Target, an XRE family transcriptional regulator from Eubacteriales: MNSDYDIESTEHLLQELKKIKLNPKALHAFQEQYTPHHSFQSLSDYLNYYIAEHPNLETRKICIDANITPSYGNQIFNGTKKRPGKYKLIPICIAMGMSLTETNRALRLAEAAELDPRNKQDMALIICINEKVRTTYEVNEFLTAAELPPLE

Starting binder, a nanobody (VHH): EVQLQASGGGFVQPGGSLRLSCAASGSISSLYAVGWFRQAPGKEREFVSAIRIKYGEKSYYADSVKGRFTISRDNSKNTVYLQMNSLRAEDTATYYCAPRGNGGEYDDERYWGQGTQVTVSS

Backbone model:
């Protein structure tokens, strides 16, 4: 679903936009007809949807596994903290068991840079995500063994 | 903030049935989901069942209760129900309902409330 949305619906949407004339009325009419499937308005909406889809997830355990304070984590999940930093959000996504695509979606909703496969630290984080590492402790063991700086 | 209150517990024989209620102080349609959890003395709180409300309704069950428990909601009564059938001694616990998502799980008694006791015994 997510990759279908990112690939097929984007191309379809771009094709539909080619038909729209340079006219504010035409733009507004198209915007009113557009109903995005699973289009999240905020990071907190996305994260809470993900938690609802994965009923064994608990925000308390997520914060412990991500090595963040309960107060900071609560601000993210309730929407008070809208733009956590990239390297604060990645451990949360890892603790939630997110895929690379799901993690990058969370980063985009936080208006943070996505994981960059040309960045040495991000390479290691992408490997951790693909290998289903769940805790910042395990991530930092891998980073340290690879002579990279640990998170936090 | 929507507050949830669990009720409907009691004593029941093995094989019996019981229906728990989770009443909301505000509209349950504003919640992402409602979950049922249970805790026996000396054990950690464990997940039982959840109903997702936002982004499409869907029900979830722990393996230990699948096929015996049914979660549902009645929007007109602003309440989520947990119908428990074929009860076993190991289902004995204090049952809690809580909102899923939106933070707050760390604040203990306010988030979880008193719960409702279910005792399955001959």
């Amino acid at each position: 679903m997510n990759s279908d949305y990112d690939i097929e619906s984007t191309e379809h949407l771009l094709q539909e936009l080619k038909k729209i004339k340079l006219n504010p009325k035409a733009l507004h009419a198209f915007q009113e007809q557009y109903t995005p499937h699973h289009s999240f308005q905020s990071l907190s909406d996305y994260l809470n949807y993900y938690i609802a889809e994965h009923p064994n997830l608990e925000t308390r355990k997520i914060c412990i596994d991500a090595n963040i304070t309960p107060s900071y984590g609560n601000q993210i999940f309730n929407g008070t903290k809208k733009r956590p930093g990239k390297y604060k959000l990645i451990p949360i996504c890892i603790a939630m068991g997110m895929s690379l695509t799901e993690t990058n979606r969370a980063l985009r909703l936080a208006e943070a840079a996505e994981l960059d496969p040309r960045n040495k630290q991000d390479m290691a984080l992408i490997i951790c995500i693909n290998e289903k590492v769940r805790t910042t402790y395990e991530v930092n063991e891998f980073l340290t063994a690879a002579e990279l700086p640990p998170l936090e | 903030e929507v507050q949830l209150q669990a009720s409907g517990g009691g004593f029941v024989q093995p094989g019996g049935s019981l229906r728990l209620s989770c009443a909301a102080s505000g509209s349950i349609s504003s919640l992402y989901a409602v979950g049922w959890f249970r805790q026996a003395p000396g054990k950690e709180r464990e997940f039982v069942s959840a109903i997702r409300i936002k982004y499409g309704e869907k029900s979830y069950y722990a393996d230990s209760v699948k096929g015996r428990f049914t979660i549902s909601r009645d929007n007109s009564k602003n309440t989520v129900y947990l119908q428990m059938n074929s009860l076993r001694a190991e289902d004995t616990a204090t049952y809690y309902c809580a909102p899923r998502g939106n933070g707050g799980e760390y604040d203990d008694e306010r988030y979880w409330g008193q719960g409702t006791q279910v005792t399955v015994s001959s």

The site spans helical stretches of the target at S44–E53, T59–C63 and P70–N78, along with loop residues F40 and H54–E58. The nanobody is numbered sequentially along its chain. Its CDR1 starts out against target D45 and N48, its CDR2 against F40, Y49, A52 and E53, and its CDR3 reaches from N48 to N74. All structures and binding effects here are computed, and none has been tested experimentally.

Each variant is built on the baseline, the best design so far, and compared with it. All mutations are in the binder.

Grafting Y32L in CDR1 and R100A, N102G and G104A in CDR3 onto the starting design is predicted to loosen its grip. In the baseline, Y32 hydrogen-bonds to target D45 and lies against D45 and N48, while R100 hydrogen-bonds to the target backbone at P55 and L57. Leucine and alanine cannot supply those side-chain bonds. The variant has no reliable pose, however, and no single mutation can be blamed.

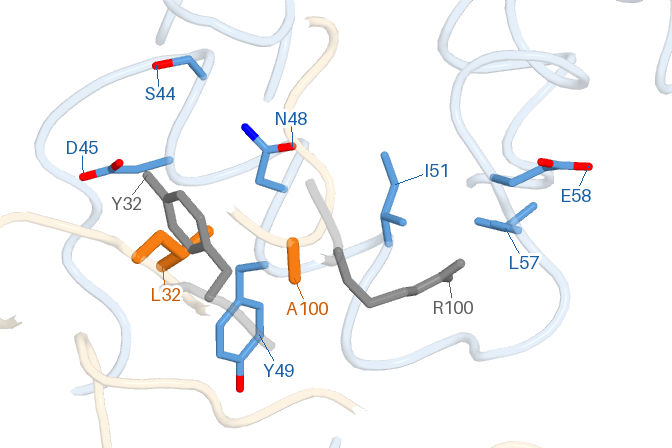
Y32L and R100A near target D45, N48 and L57, with old side chains in gray, new ones in orange and target residues in blue. Throughout, dashed lines are the polar contacts of just the one model drawn; the discussion ignores those that don't recur across predictions.

The pair Y32N and G101L appears detrimental to predicted binding. Asparagine is polar but lacks the reach and broad face of Y32, and leucine adds bulk where the binder's G101 only grazes target N48. Either could matter, and the model settles on no placement that would tell them apart.

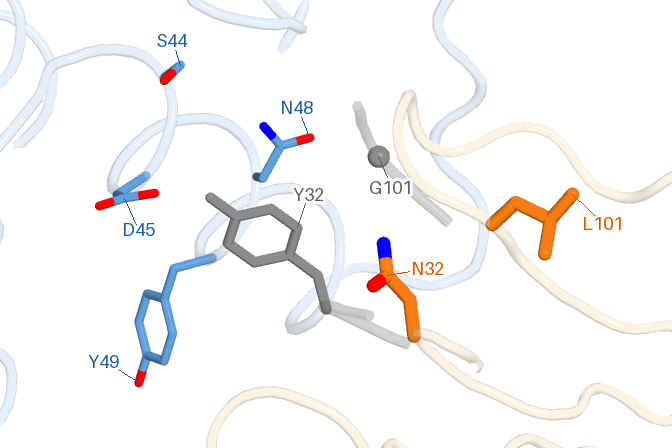
Y32N and G101L with target S44, D45, N48 and Y49.

Swapping in G104V alone is expected to leave the nanobody a weaker binder. G104 hydrogen-bonds through its backbone to target N74. Valine could in principle keep that bond, but it restricts the loop's shape. The modeled pose is too uncertain to show what happens.

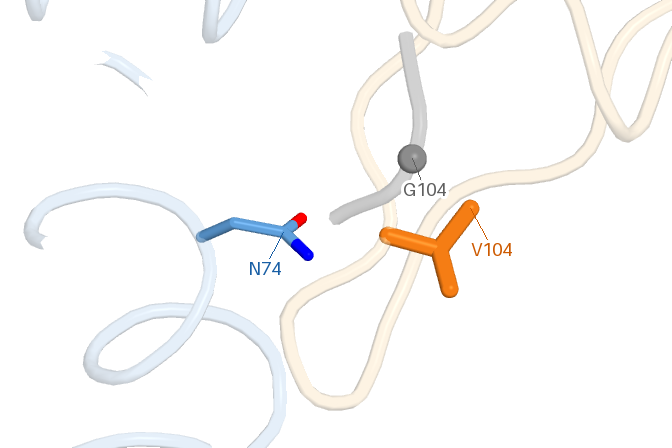
G104V beside target N74, with the variant laid onto the earlier design's pose.

For Y32F with the CDR2 mutation Y55N, the call is that predicted binding is down. Phenylalanine lacks the hydroxyl that Y32 offers target D45, and asparagine removes the ring that rests on target F40 and Y49. Both losses are plausible causes, though no dependable pose emerges.

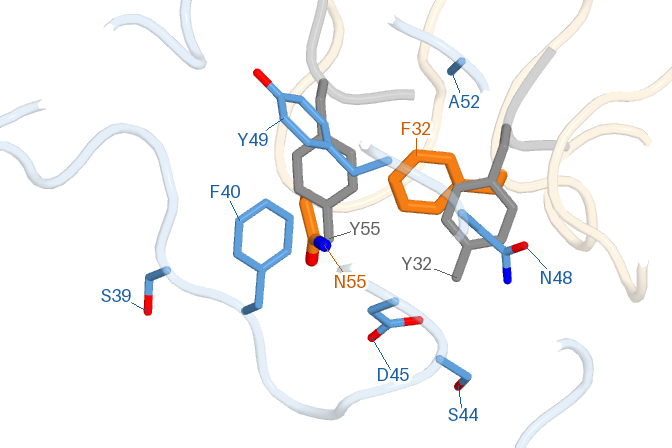
Y32F and Y55N with target F40, D45, N48 and Y49.

Once Y55F, G104V, E105Q and D107N are made, the modeled interaction is greatly strengthened. F55 stays on target F40 and Y49 and also meets D45. V104 keeps the backbone bond to target N74 and nestles against T59, R60, G73, N74 and F77. Q105 holds target T59 through its own backbone, in place of the side-chain bonds of E105, and N107 brushes target R60. Elsewhere, binder K54 gains a salt bridge to target D45 and N102 reaches target N78, while Y106 loses its bond to the backbone of target R60.

Since G104V alone is unfavorable, its effect seems to depend on the accompanying mutations, perhaps the removal of negative charge from CDR3. This variant becomes the baseline.

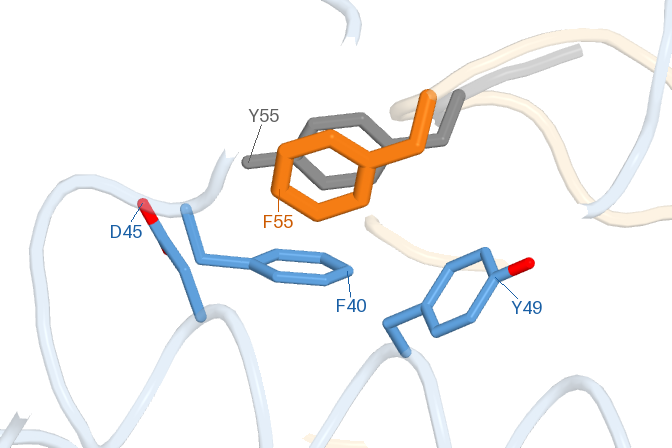
Y55F with target F40, D45 and Y49.

With K58G, R100W, N102I and G103R together, the predicted call is sharply reduced binding. Glycine gives up the salt bridge from K58 to target E53, and tryptophan replaces the arginine that bonds to the target backbone at L57. The other mutations put a branched side chain near target N48 and N78 and a long one near T59 and N74. With no trustworthy pose, their shares of the loss are unknown.

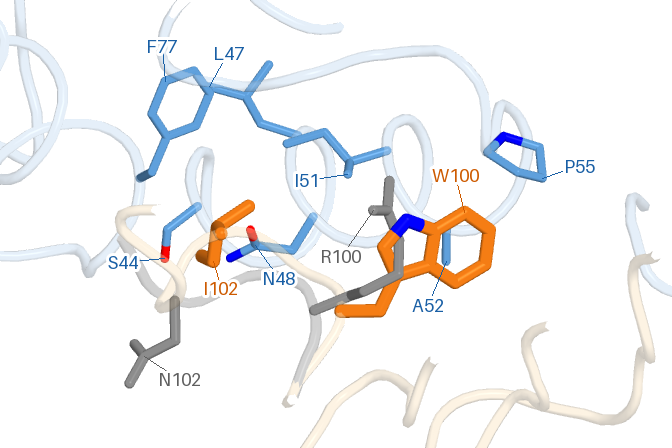
R100W and N102I near target N48, I51, P55 and F77, with the variant laid onto the earlier design's pose.

Putting the reversion V104G into the baseline loosens its predicted grip. The backbone bond to target N74 survives, but the valine's packing is gone and the binder shifts. The salt bridge from K54 to target D45 goes too, as do the contacts of N102 with target N78 and framework Y60 with target A52. In this background, valine appears to steady the whole interface.

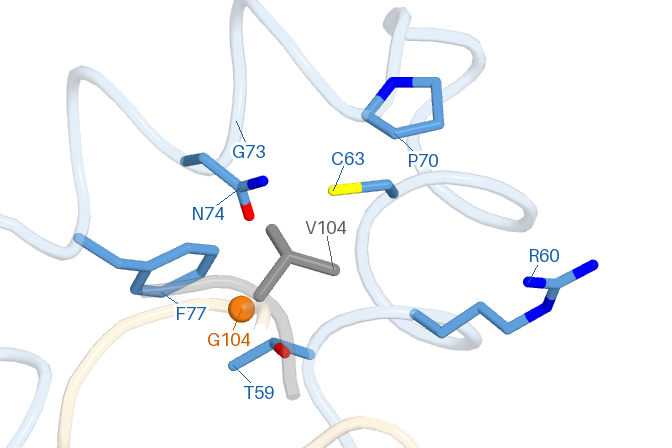
V104G with target T59, R60, G73, N74 and F77.

The reversion F55Y appears detrimental to computed binding. Tyrosine covers the same target residues, F40, D45 and Y49, and even adds a hydrogen bond to D45, while binder N102 loses touch with target N78. The contacts do not clearly explain the result. The new bond may not repay the cost of stripping water from the hydroxyl.

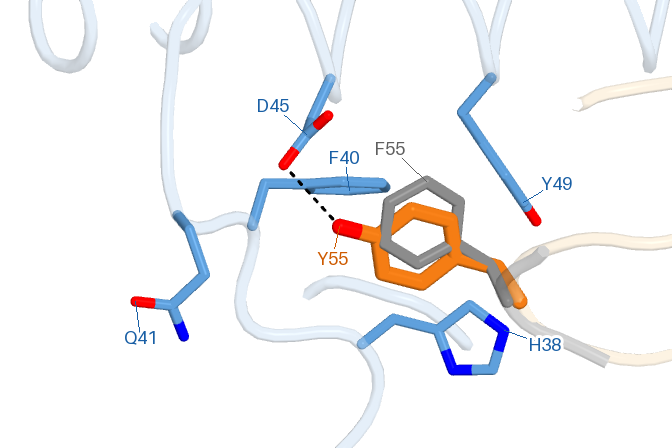
F55Y with target F40, D45 and Y49.

Swapping in G103R should, by prediction, make the nanobody a stronger binder. G103 only skims target T59, N74, F77 and N78, whereas R103 hydrogen-bonds to T59 through its backbone. Binder Q105 gains a bond to the backbone of target T59, and Y106 gains one to target N74. The arginine forms no salt bridge, so the benefit may come from a better-set loop. G103R joins the baseline.

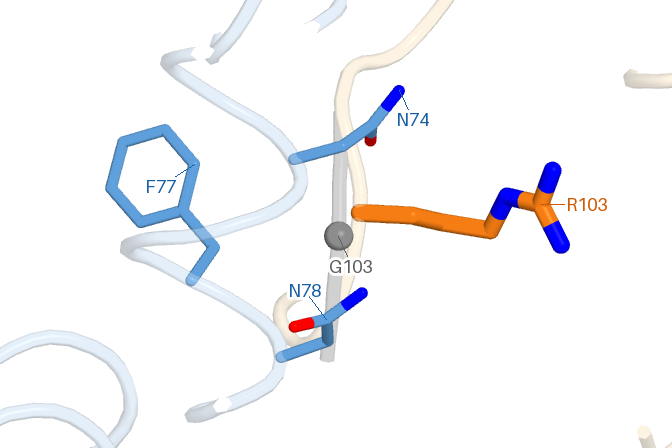
G103R with target N74, F77 and N78.

The call for Y32N, K58Q, G101M and V104F is that predicted binding is far down. These mutations remove the ring at target D45 and the charge facing target E53, and add bulk near target N48 and I51. They also ask a phenyl ring to fit where V104 now sits, among target R60, C63, P70, G73, N74 and F77. Crowding is plausible, but the model cannot place this variant with any certainty.

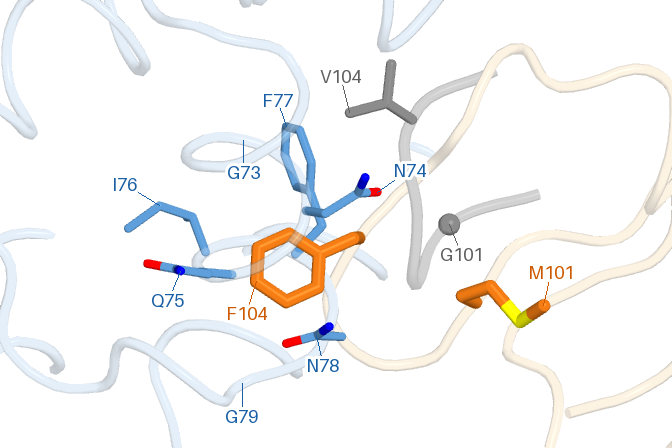
V104F and G101M near target G73, N74, F77 and N78, with the variant laid onto the earlier design's pose.

Once V104G is made in the baseline that carries R103, the modeled interaction is severely undermined. Glycine has no side chain to fill the space between target R60, C63, P70 and F77, and this time no credible pose remains. The loop may have come to depend more heavily on the valine as an anchor.

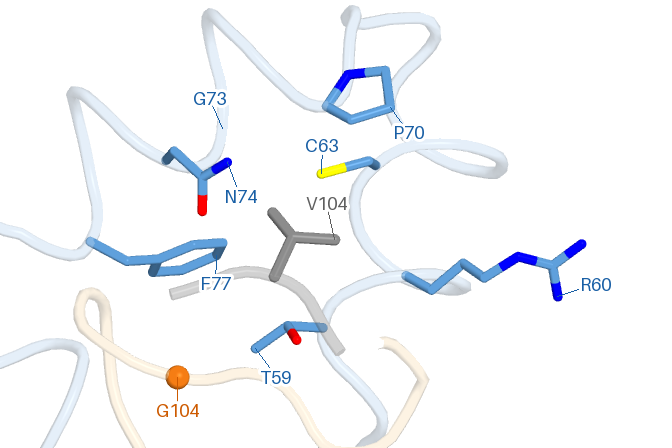
V104G with target R60, C63, P70, N74 and F77, with the variant laid onto the earlier design's pose.

For N102G with E109D, the predicted call is enhanced binding. G102 keeps the backbone bond to target N48 and gives up the asparagine's contact with N78. Binder R100 gains a bond to the backbone of target P55, while Y60 slips off target A52. Residue 109 makes no lasting contact in either form. Glycine may let the loop settle more comfortably, although neither mutation is tested alone. Both enter the baseline.

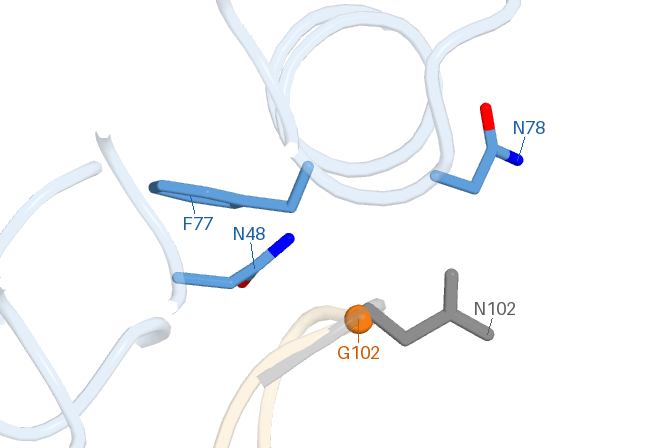
N102G with target N48, F77 and N78.

Grafting Y32K and K58Y onto the baseline is predicted to loosen its grip greatly. Lysine might seem a good partner for target D45, but binder K54 already pairs with it, and the tyrosine's ring is lost. Tyrosine at 58 cannot keep the salt bridge to target E53. The pose is unresolved, so these explanations are tentative.

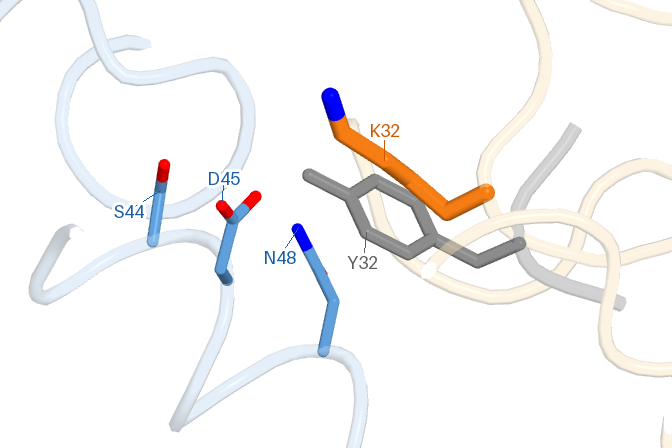
Y32K with target S44, D45 and N48.

F55D appears detrimental to modeled binding. Where phenylalanine covers target F40, D45 and Y49, aspartate has only a glancing contact with Y49. Binder Y60 regains target A52, evidently without making up the loss. A short, negative side chain is likely a poor match for an aromatic patch next to an acid.

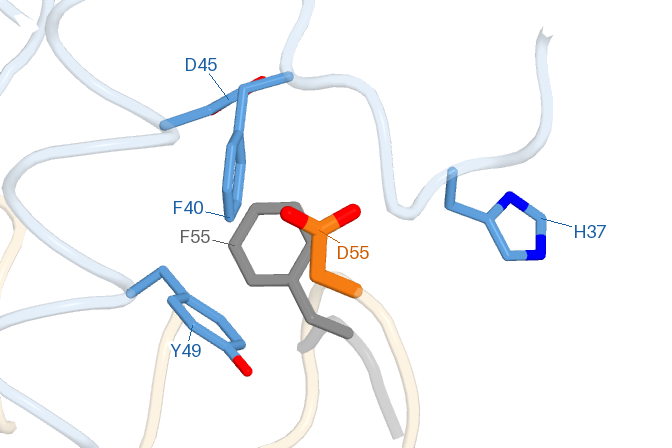
F55D with target F40, D45 and Y49.

Swapping in G101Y and V104Q is expected to leave a much weaker binder. Tyrosine brings a large ring to the spot where G101 skirts target N48 and I51. Glutamine puts a longer, polar group into the partly nonpolar hollow that V104 fills by target C63, P70 and F77. Either could unseat CDR3, and no convincing pose is found.

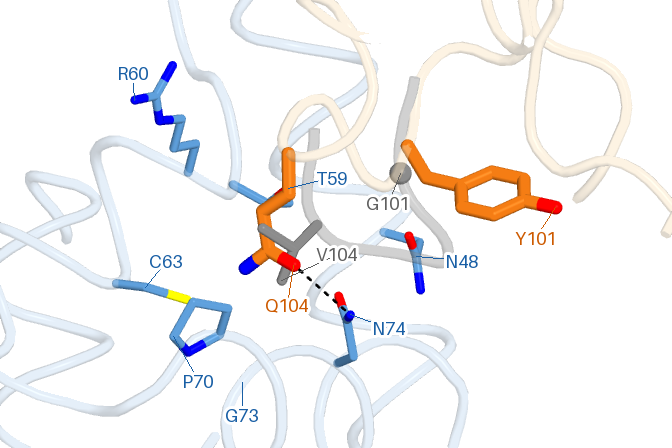
V104Q and G101Y near target N48, R60, C63, P70 and N74, with the variant laid onto the earlier design's pose.

The call for G102I is that predicted binding is far down. Isoleucine keeps the backbone bond to target N48, packs against N78 and adds a backbone-to-backbone bond with it. Binder V104 also gains contact with target T59, while R100 loses its bond to the backbone of target H54. These contacts do not account for so large a drop. A branched side chain may strain a turn that glycine takes easily.

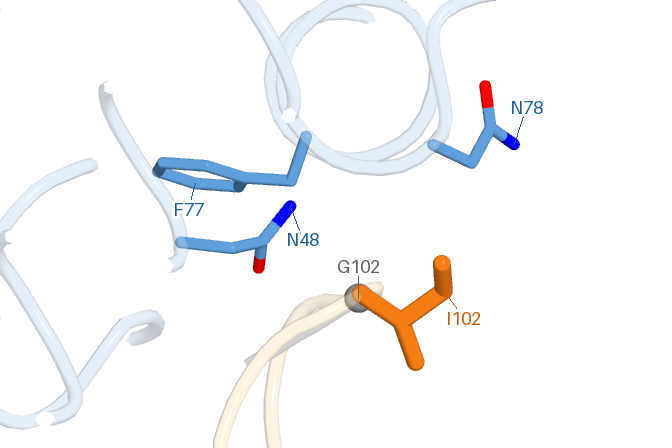
G102I with target N48, F77 and N78.

The best design overall carries Y55F, N102G, G103R, G104V, E105Q, D107N and E109D. It is predicted to bind far better than the start, with a confidently modeled interface.

Final binder: EVQLQASGGGFVQPGGSLRLSCAASGSISSLYAVGWFRQAPGKEREFVSAIRIKFGEKSYYADSVKGRFTISRDNSKNTVYLQMNSLRAEDTATYYCAPRGGRVQYNDDRYWGQGTQVTVSS

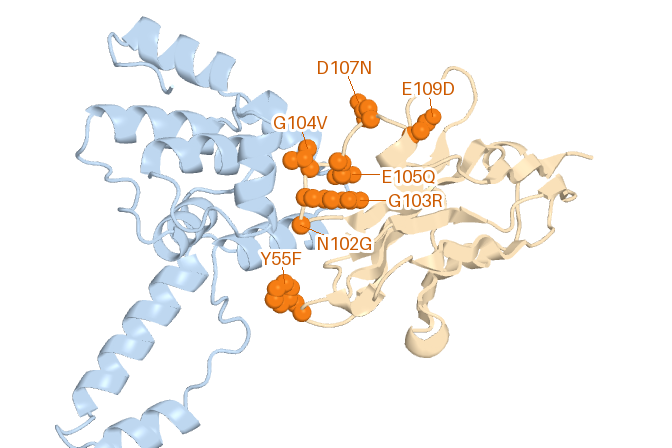
The final complex, with the target in pale blue, the binder in pale orange and side chains that differ from the start as orange spheres.

Against this target, the predictions favor a compact nonpolar anchor at binder position 104, with valine set among target R60, C63, P70, G73, N74 and F77. It helps only in a suitable context, here alongside F55, Q105 and N107. Glycine is favored over isoleucine at 102 and arginine over glycine at 103, both bonding to the target through their backbones. At 55, phenylalanine suits target F40 and Y49 better than tyrosine or aspartate does.

The modeled polar contacts come from binder Y32 and K54 at target D45, from R52, K58 and Y60 at target E53, from R100 along the target backbone between I51 and L57, and from Q105 and Y106 at target T59 and N74. The predictions argue against replacing Y32, K58 or R100, enlarging G101, or putting a larger side chain than valine at 104, though these changes are seen only in combinations. They also discourage adding contacts for their own sake, since tyrosine at 55 and isoleucine at 102 each add a hydrogen bond yet lower predicted binding.